# Minibinder design against a putative tail fiber assembly protein

Target sequence (a putative tail fiber assembly protein, or possibly one domain of it): MEIITAKNVIAYTNQPDALDMEVAFDHLPGQFVTFTARKDDSAEHGRELYVRAMFGEFGEIRTQAQPEYLPSEAEQQRKLDALQAEATLHIAPLQDAKELKLATPQELDKLEALQRYRIALMRLPQSEGWPSSVTWPEMPQ

Starting binder, 66 residues: SREELEREYRNVKAMMRMTKERYFRKLRRMREEGASEEELERLEEINLDQALALFARMIELEALLA

Modelled complex:
Amino acid sequence: MEIITAKNVIAYTNQPDALDMEVAFDHLPGQFVTFTARKDDSAEHGRELYVRAMFGEFGEIRTQAQPEYLPSEAEQQRKLDALQAEATLHIAPLQDAKELKLATPQELDKLEALQRYRIALMRLPQSEGWPSSVTWPEMPQ
Amino acid sequence: SREELEREYRNVKAMMRMTKERYFRKLRRMREEGASEEELERLEEINLDQALALFARMIELEALLA
Repeated sequence: MEIITAKNVIAYTNQPDALDMEVAFDHLPGQFVTFTARKDDSAEHGRELYVRAMFGEFGEIRTQAQPEYLPSEAEQQRKLDALQAEATLHIAPLQDAKELKLATPQELDKLEALQRYRIALMRLPQSEGWPSSVTWPEMPQ
Repeated sequence: SREELEREYRNVKAMMRMTKERYFRKLRRMREEGASEEELERLEEINLDQALALFARMIELEALLA
């Protein structure tokens, strides 16, 4: 297949190595099809389109904000579960140290911070923004 | 400041134009001299890397100035 031309080249913010465009190929006369060309595209014609577009052959490259991605509840639940497991791993030895009366004041402070963090995580599924717009708390250091 | 970002944006756009012009001049010369396909691909790779770096900064500046 041969590239005849392209038009309407778009780059999304933070993805300069990929360009969306409309391409006319010789095996599809009279049609423009949507195509994503990448700098390191596996297909030779994808790399060719990227280079030609980047050097201005298909007109000015328009920049757009990436369309809003709304993560699924399953994706957000997996992230939540991972963060809760990580916090639990850090809490366990600090809790042991506290129970054995071996914890330093700094260890007790960190334990409390991690416990508060894990509680905040537990409450995220009940928050107003769940699952689409979640404010993730920062894990205490 | 916004004035500094606008100046940088204009400079990056000018550098993009110059990179494109240098690439096409050198490409034309190398083809006239009978350069191999491998040599032409190397020229393209080098200039694309430069253009991509400038383009990345340009779209970052567009977002900051929006």

The site on the target combines helical residues (Tyr50, Val51, Met54, Phe55), strand residues (Ala11, Leu19, Thr63) and loop residues such as Thr13, Pro16, Asp17, Lys39 and Ile61. All structures and binding outcomes here are computed predictions, with no experimental measurements behind them.

The starting binder surrounds target Phe55 with Lys20, Tyr23 and Phe24 from helix 1 and Ala51 from helix 2. Further along helix 2, the binder's own Phe55 lies against target Ala11, Pro16, Met54 and Ile61. Binder Asp49 forms a salt bridge with target Lys39, and binder Glu62 hydrogen-bonds to target Thr63. Every mutation below is in the binder and is made on the running best, initially the starting design.

## Tyr23Val + Glu44Ile + Ala51Ile

On the predictions, Tyr23Val + Glu44Ile + Ala51Ile is a loss for binding. Binder Tyr23 and Ala51 originally touch target Phe55, and binder Glu44 touches target Val51. The variant has no reliable docked structure, so its contacts are unknown. Losing an aromatic ring or crowding in isoleucine could each matter, but the mutations cannot be separated. The starting design stays.

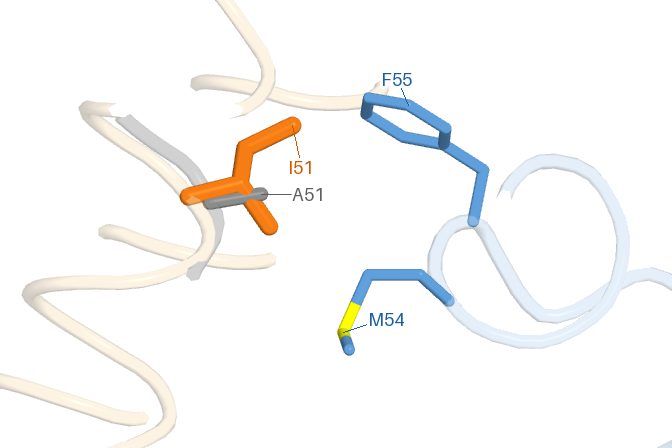
Ala51Ile laid onto the earlier pose near target Met54 and Phe55, with the old side chain gray, the new one orange and target residues blue. These views use one predicted model apiece and draw its polar contacts as dashes; the text goes by what most predictions agree on, which may be fewer bonds.

## Ala51Val

Ala51Val is expected to strengthen the complex with the target. Like alanine, valine at this helix 2 position rests on target Phe55, and its extra methyl groups probably fill the space beside the ring better. Nearby packing rearranges: binder Asn47 reaches target Phe55 and binder Leu52 reaches target Tyr50 and Met54, while binder Leu48 leaves target Lys39, Tyr50 and Val51. This variant becomes the running best.

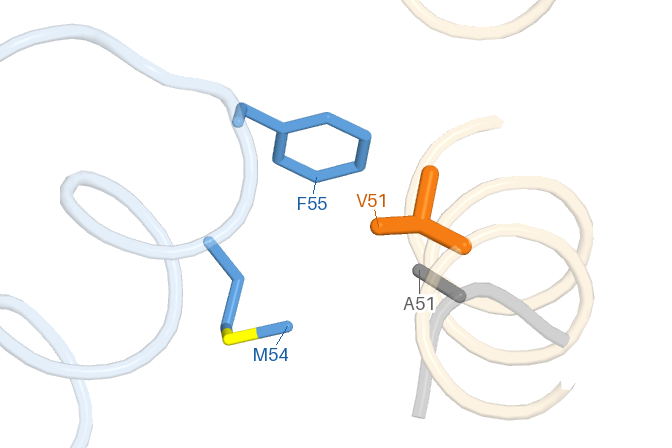
Ala51Val beside target Met54 and Phe55.

## Leu52Glu

The Leu52Glu variant's predicted affinity is higher than that of the running best. Binder Leu52 lies against target Lys39, Tyr50 and Met54. Glutamate keeps that packing and adds a salt bridge to Lys39 and a hydrogen bond to Tyr50. A carboxylate on a long stem seems well suited to a patch that offers an amine and a hydroxyl alongside nonpolar surface. Although binder Glu62 loses its packing against target Thr63, Glu52 is carried forward.

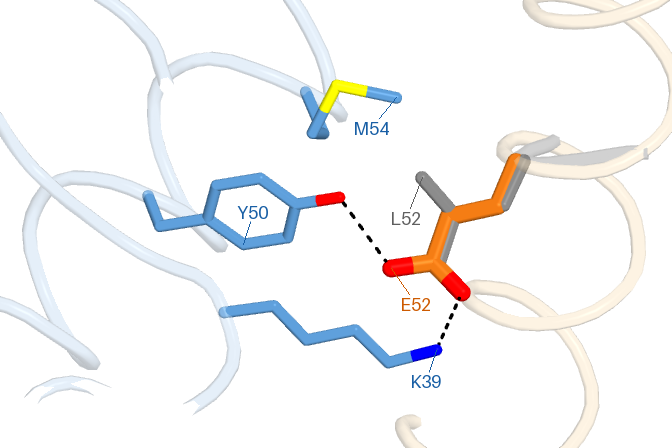
Leu52Glu with target Lys39, Tyr50 and Met54.

## Ala56Phe

The computed verdict on Ala56Phe is detrimental. Binder Ala56 has no lasting target contact in the running best, whereas phenylalanine reaches target Pro16 and Asp17. The binder shifts on the target, and its Leu48 and Asp49 pick up contacts with target Lys39. Added contacts alone do not explain a loss, but the shift suggests that the ring fits here only at some cost. Ala56 stays.

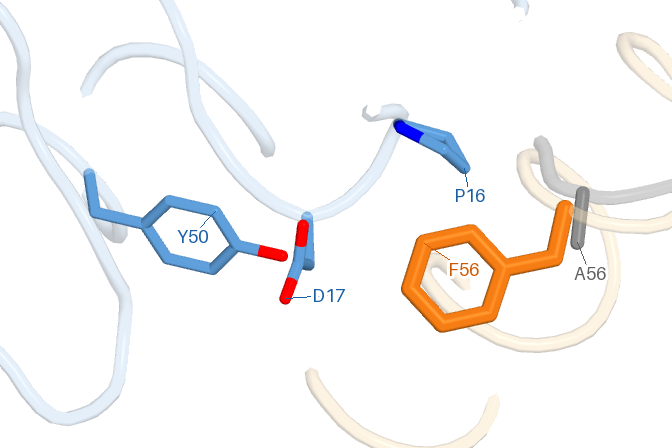
Ala56Phe near target Pro16, Asp17 and Tyr50.

## Leu54Tyr

The predicted effect of Leu54Tyr is that binding gets neither stronger nor weaker. Position 54 is on binder helix 2, next to interface residues, but neither side chain engages the target consistently. The running best is unchanged.

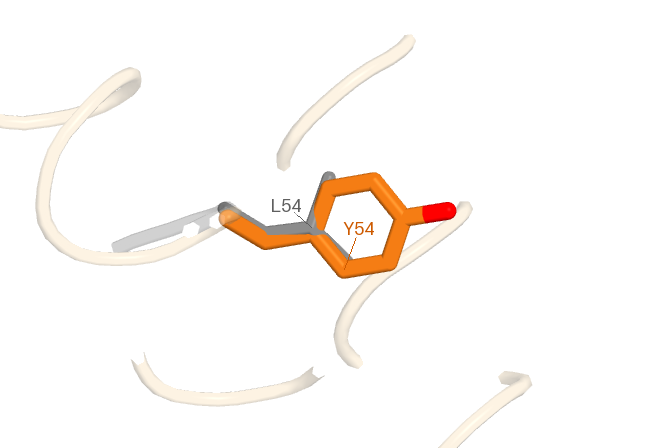
Leu54Tyr, with no target residue close enough to be drawn.

## Phe55Trp

As modelled, Phe55Trp is a large loss for binding. Binder Phe55 sits against target Ala11, Met54, Ile61 and Thr63, and tryptophan touches the same residues, so the contacts do not reveal the cause. The larger indole, with its polar NH, may fit this mostly nonpolar pocket poorly. Phenylalanine is kept.

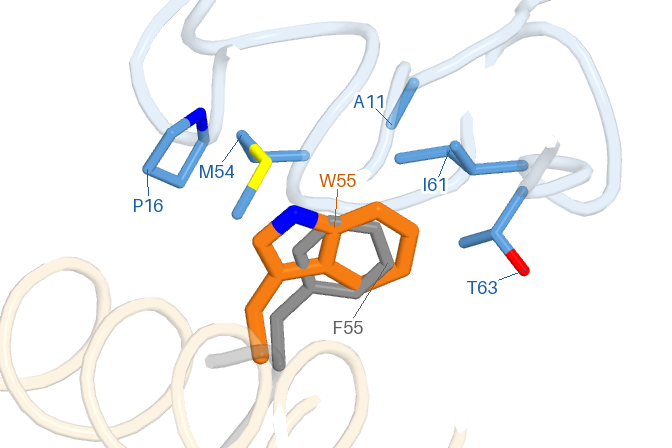
Phe55Trp among target Ala11, Pro16, Met54, Ile61 and Thr63.

## Arg31Lys + Asn47Ser

Arg31Lys + Asn47Ser is expected to leave the complex about as stable as before. Position 31, on binder helix 1, stays positively charged and makes no persistent target contact. At position 47, serine touches target Phe55 as asparagine does, suggesting that either small polar residue will serve. Neither mutation is carried forward from this variant.

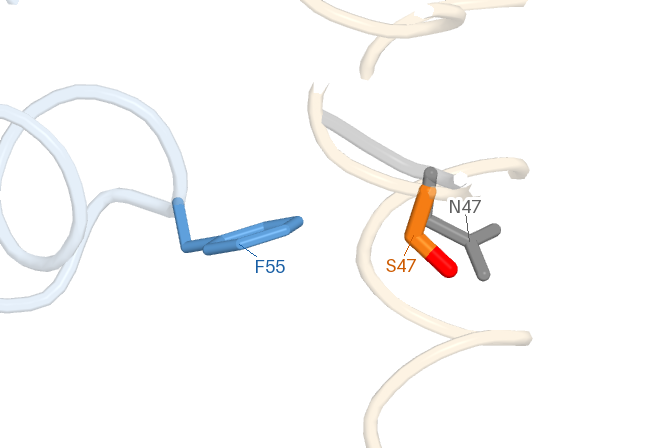
Asn47Ser beside target Phe55.

## Glu4Ala

The Glu4Ala variant's predicted affinity is about the same as that of the running best. Near the start of binder helix 1, neither glutamate nor alanine holds a contact with the target, which probably explains why the charge matters so little. Glu4 stays.

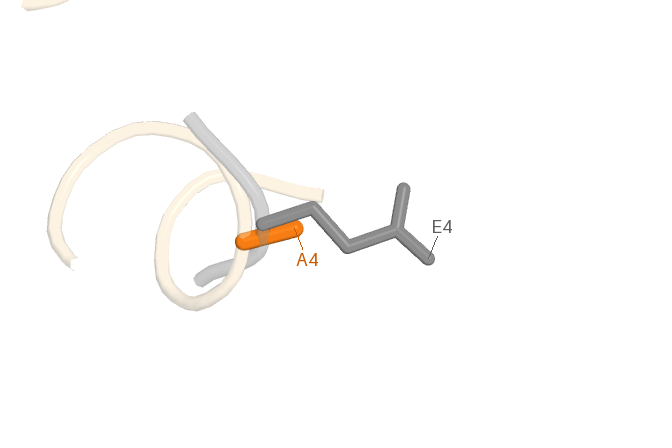
Glu4Ala, with no target residue near enough to show.

## Tyr23Glu + Val51Trp + Glu52Trp

The computed verdict on Tyr23Glu + Val51Trp + Glu52Trp is severely detrimental. In the running best, binder Tyr23 touches target Phe55, binder Val51 touches target Met54 and Phe55, and binder Glu52 bonds to target Lys39 and Tyr50. The variant cannot be placed on the target with confidence. It brings a charge to a nonpolar contact, removes a salt bridge and adds considerable bulk, any of which could be responsible. It is dropped.

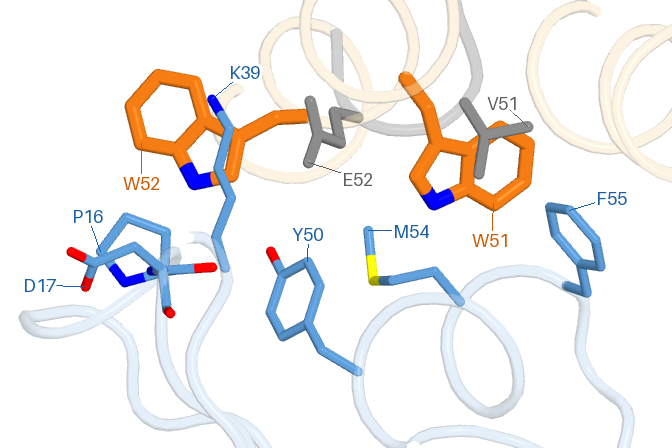
Val51Trp and Glu52Trp near target Lys39, Tyr50, Met54 and Phe55.

## Phe55His

The predicted effect of Phe55His is weaker binding. Histidine keeps binder Phe55's contacts with target Met54 and Ile61 but loses those with Ala11 and Thr63. The smaller, more polar ring apparently leaves the pocket underfilled. Together with the tryptophan result, this points to a pocket matched to phenylalanine in both size and polarity, and Phe55 stays.

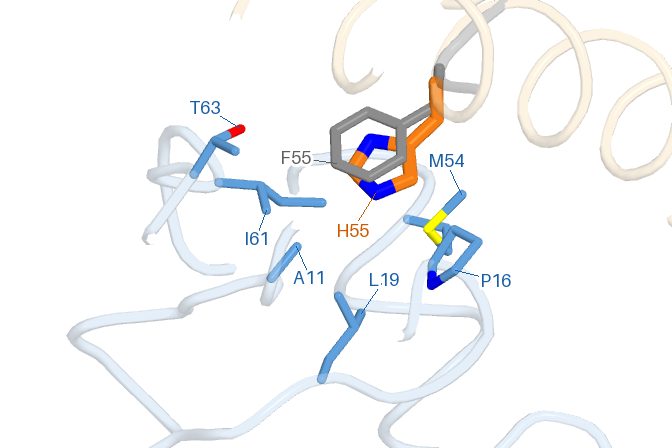
Phe55His among target Ala11, Pro16, Leu19, Met54, Ile61 and Thr63.

## Lys20Gln + Asn47Ser + Ala63Val

On the predictions, Lys20Gln + Asn47Ser + Ala63Val is a gain for binding. Binder Gln20 keeps lysine's packing on target Phe55 and adds a hydrogen bond to the backbone of target Met54. Binder Ser47 still touches target Phe55, and binder Val63 reaches target Thr13, where alanine has no stable contact. Elsewhere, binder Lys13 forms a salt bridge with target Glu60, and binder Glu44 meets target Phe55.

Asn47Ser makes little difference when paired with Arg31Lys, so the other mutations are the likelier contributors, though neither is tested alone. All three enter the running best.

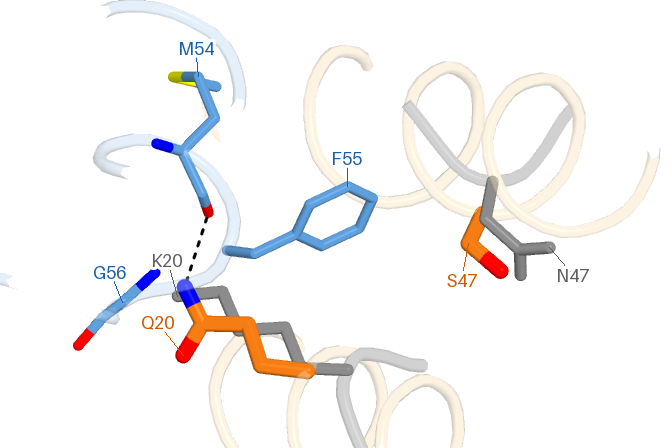
Lys20Gln and Asn47Ser around target Met54, Phe55 and Gly56.

## Ser47Arg + Glu52Asp + Glu62Met

Ser47Arg + Glu52Asp + Glu62Met is expected to weaken the complex greatly. Binder Arg47 touches target Phe55 as serine does, but is much bulkier and charged. Binder Asp52 retains the salt bridge to target Lys39 and the hydrogen bond to target Tyr50, yet the shorter side chain no longer packs along Lys39. Binder Met62 lies against target Thr63 and Gln64 but gives up glutamate's hydrogen bond to Thr63. The blame cannot be assigned to any one mutation, and none is kept.

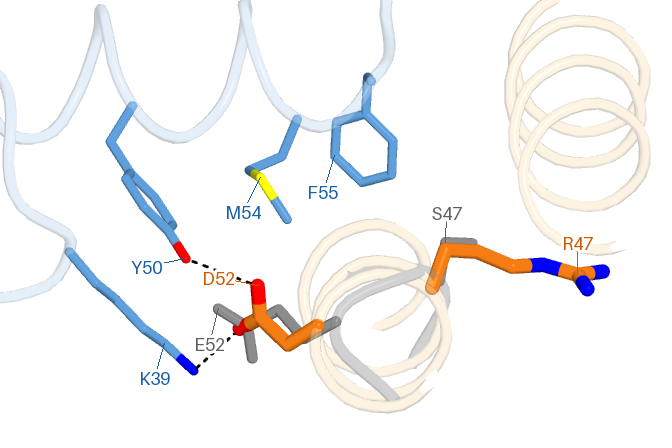
Glu52Asp and Ser47Arg with target Lys39, Tyr50, Met54 and Phe55.

## Ala56Phe + Ile59Val

The Ala56Phe + Ile59Val variant's predicted affinity is higher than that of the running best. Binder Phe56 again reaches target Pro16 and Asp17, where alanine makes no firm contact. Binder Val59 keeps isoleucine's contact with target Thr13 and trades target Thr63 for Pro16. Binder Phe55 also meets target Pro16, and binder Asp49 regains its salt bridge with target Lys39.

Ala56Phe alone is a predicted loss on the earlier design, so trimming position 59 may let the helix settle with the new ring in place. However, Ile59Val is not tested alone, and the background has also changed. Both mutations are carried forward.

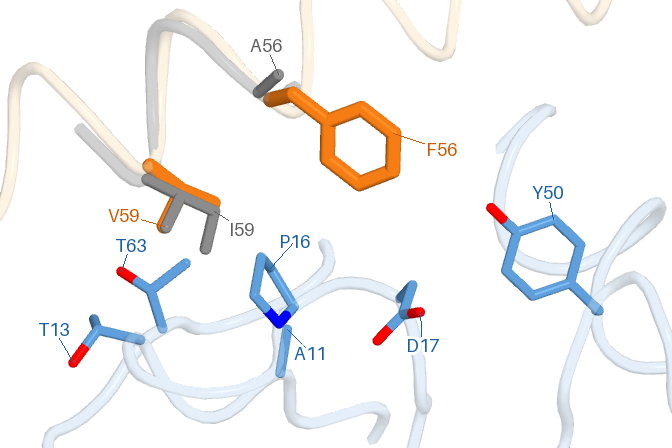
Ile59Val and Ala56Phe near target Thr13, Pro16, Asp17 and Thr63.

## Gln20Arg + Phe24His

The computed verdict on Gln20Arg + Phe24His is inconsequential. Binder Arg20 preserves glutamine's hydrogen bond to the target Met54 backbone and its packing on target Phe55, and also touches target Gly56. Binder His24 exchanges phenylalanine's packing on target Phe55 and Glu57 for a hydrogen bond to the backbone of that Phe55.

Binder Leu48 gains a contact with target Lys39. Meanwhile, binder Lys13, Glu44 and Phe55 lose their contacts with target Glu60, Phe55 and Pro16, respectively. These changes may roughly cancel, and the running best stands.

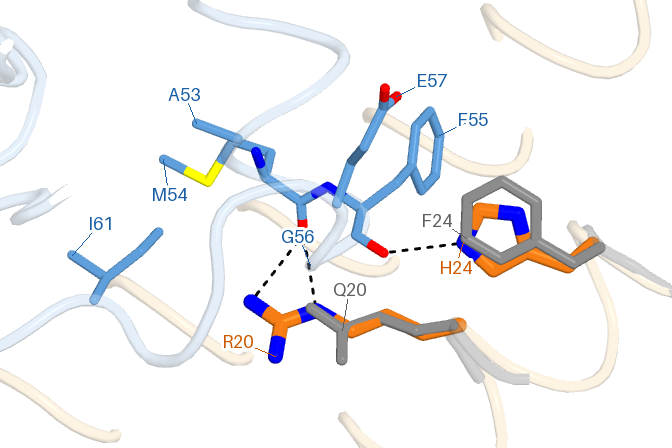
Gln20Arg and Phe24His beside target Met54, Phe55, Gly56 and Glu57.

## Val59Leu

The predicted effect of Val59Leu is much weaker binding. Leucine keeps binder Val59's contacts with target Thr13 and Pro16 and adds target Thr63. Along helix 2, however, binder Asp49 loses its salt bridge to target Lys39, binder Glu52 stops packing on target Tyr50, and binder Phe55 leaves target Pro16. The longer side chain may prop the helix out of position, consistent with Phe56 faring better beside valine than beside isoleucine. Val59 stays.

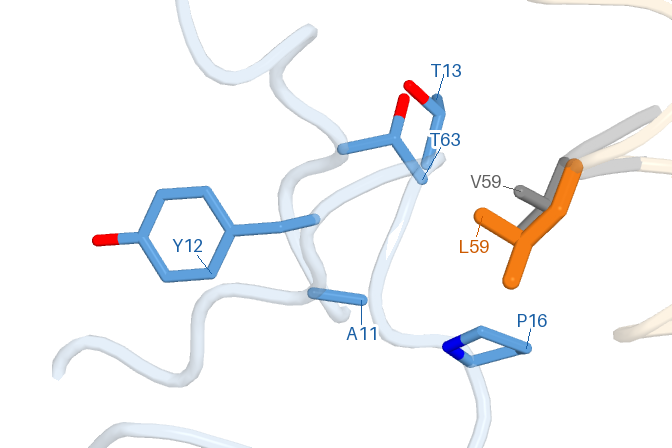
Val59Leu near target Thr13, Pro16 and Thr63, with the old binder laid onto the new pose.

## Tyr23Leu + Phe55Lys + Phe56Ile

As modelled, Tyr23Leu + Phe55Lys + Phe56Ile is a large loss for binding. The variant removes binder Tyr23 from target Phe55, binder Phe56 from target Pro16 and Asp17, and binder Phe55 from the pocket of target Ala11, Pro16, Leu19, Met54 and Ile61. No trustworthy complex emerges. Lysine in that nonpolar pocket is a plausible culprit, but its effect is not isolated. The variant is dropped.

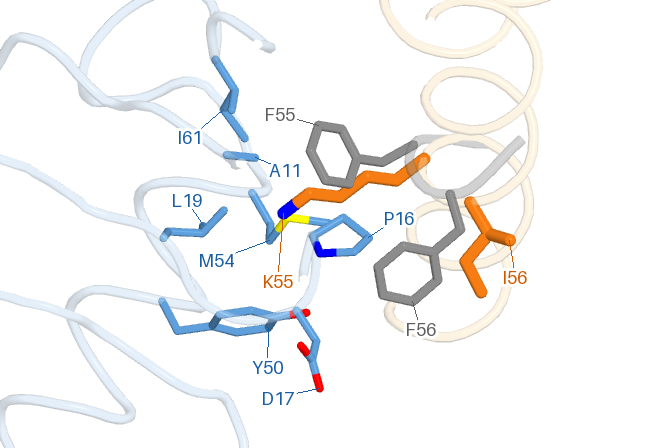
Phe55Lys and Phe56Ile laid onto the earlier pose near target Pro16, Asp17, Met54 and Ile61.

## Final design

The overall best is the Ala56Phe + Ile59Val variant, which differs from the start by Lys20Gln + Asn47Ser + Ala51Val + Leu52Glu + Ala56Phe + Ile59Val + Ala63Val. It is predicted to bind far better than the starting design, and its interface is modelled with confidence.

Final sequence: SREELEREYRNVKAMMRMTQERYFRKLRRMREEGASEEELERLEEISLDQVEALFFRMVELEVLLA

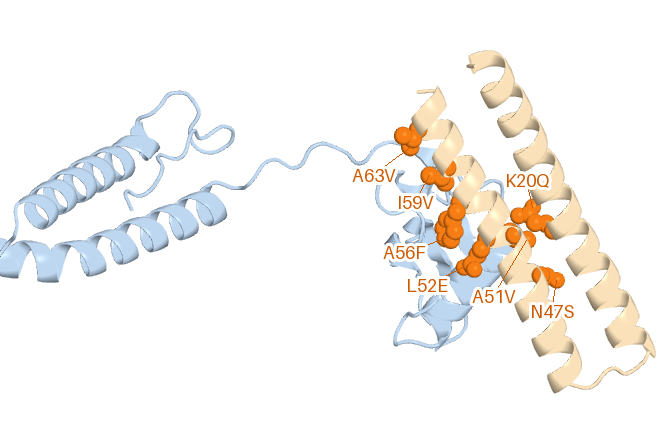
The whole final complex, with the target pale blue, the binder pale orange and side chains that differ from the start as orange spheres.

## What this target wants from a binder

The predictions favor close nonpolar packing in two places. The pocket around target Ala11, Met54 and Ile61 prefers phenylalanine at binder position 55 over tryptophan or histidine. Target Phe55 is best served by valine at binder position 51, with binder Tyr23, Phe24 and Leu48 alongside. Every variant replacing Tyr23 loses a reliable pose, though each also carries other mutations.

Among polar contacts, the predictions favor glutamate at binder position 52 to engage target Lys39 and Tyr50. The best design also uses Asp49 against target Lys39, Glu62 against target Thr63, Lys13 against target Glu60, and a hydrogen-bond donor at position 20 for the target Met54 backbone. Along target Thr13, Pro16 and Asp17, the favored binder combination is Phe56 with compact valines at positions 59 and 63.

The predictions argue against leucine at binder position 59, against adding Phe56 with no other adjustment, and against changing several core contacts together. Mutations away from the interface, as at binder positions 4, 31 and 54, offer little predicted benefit.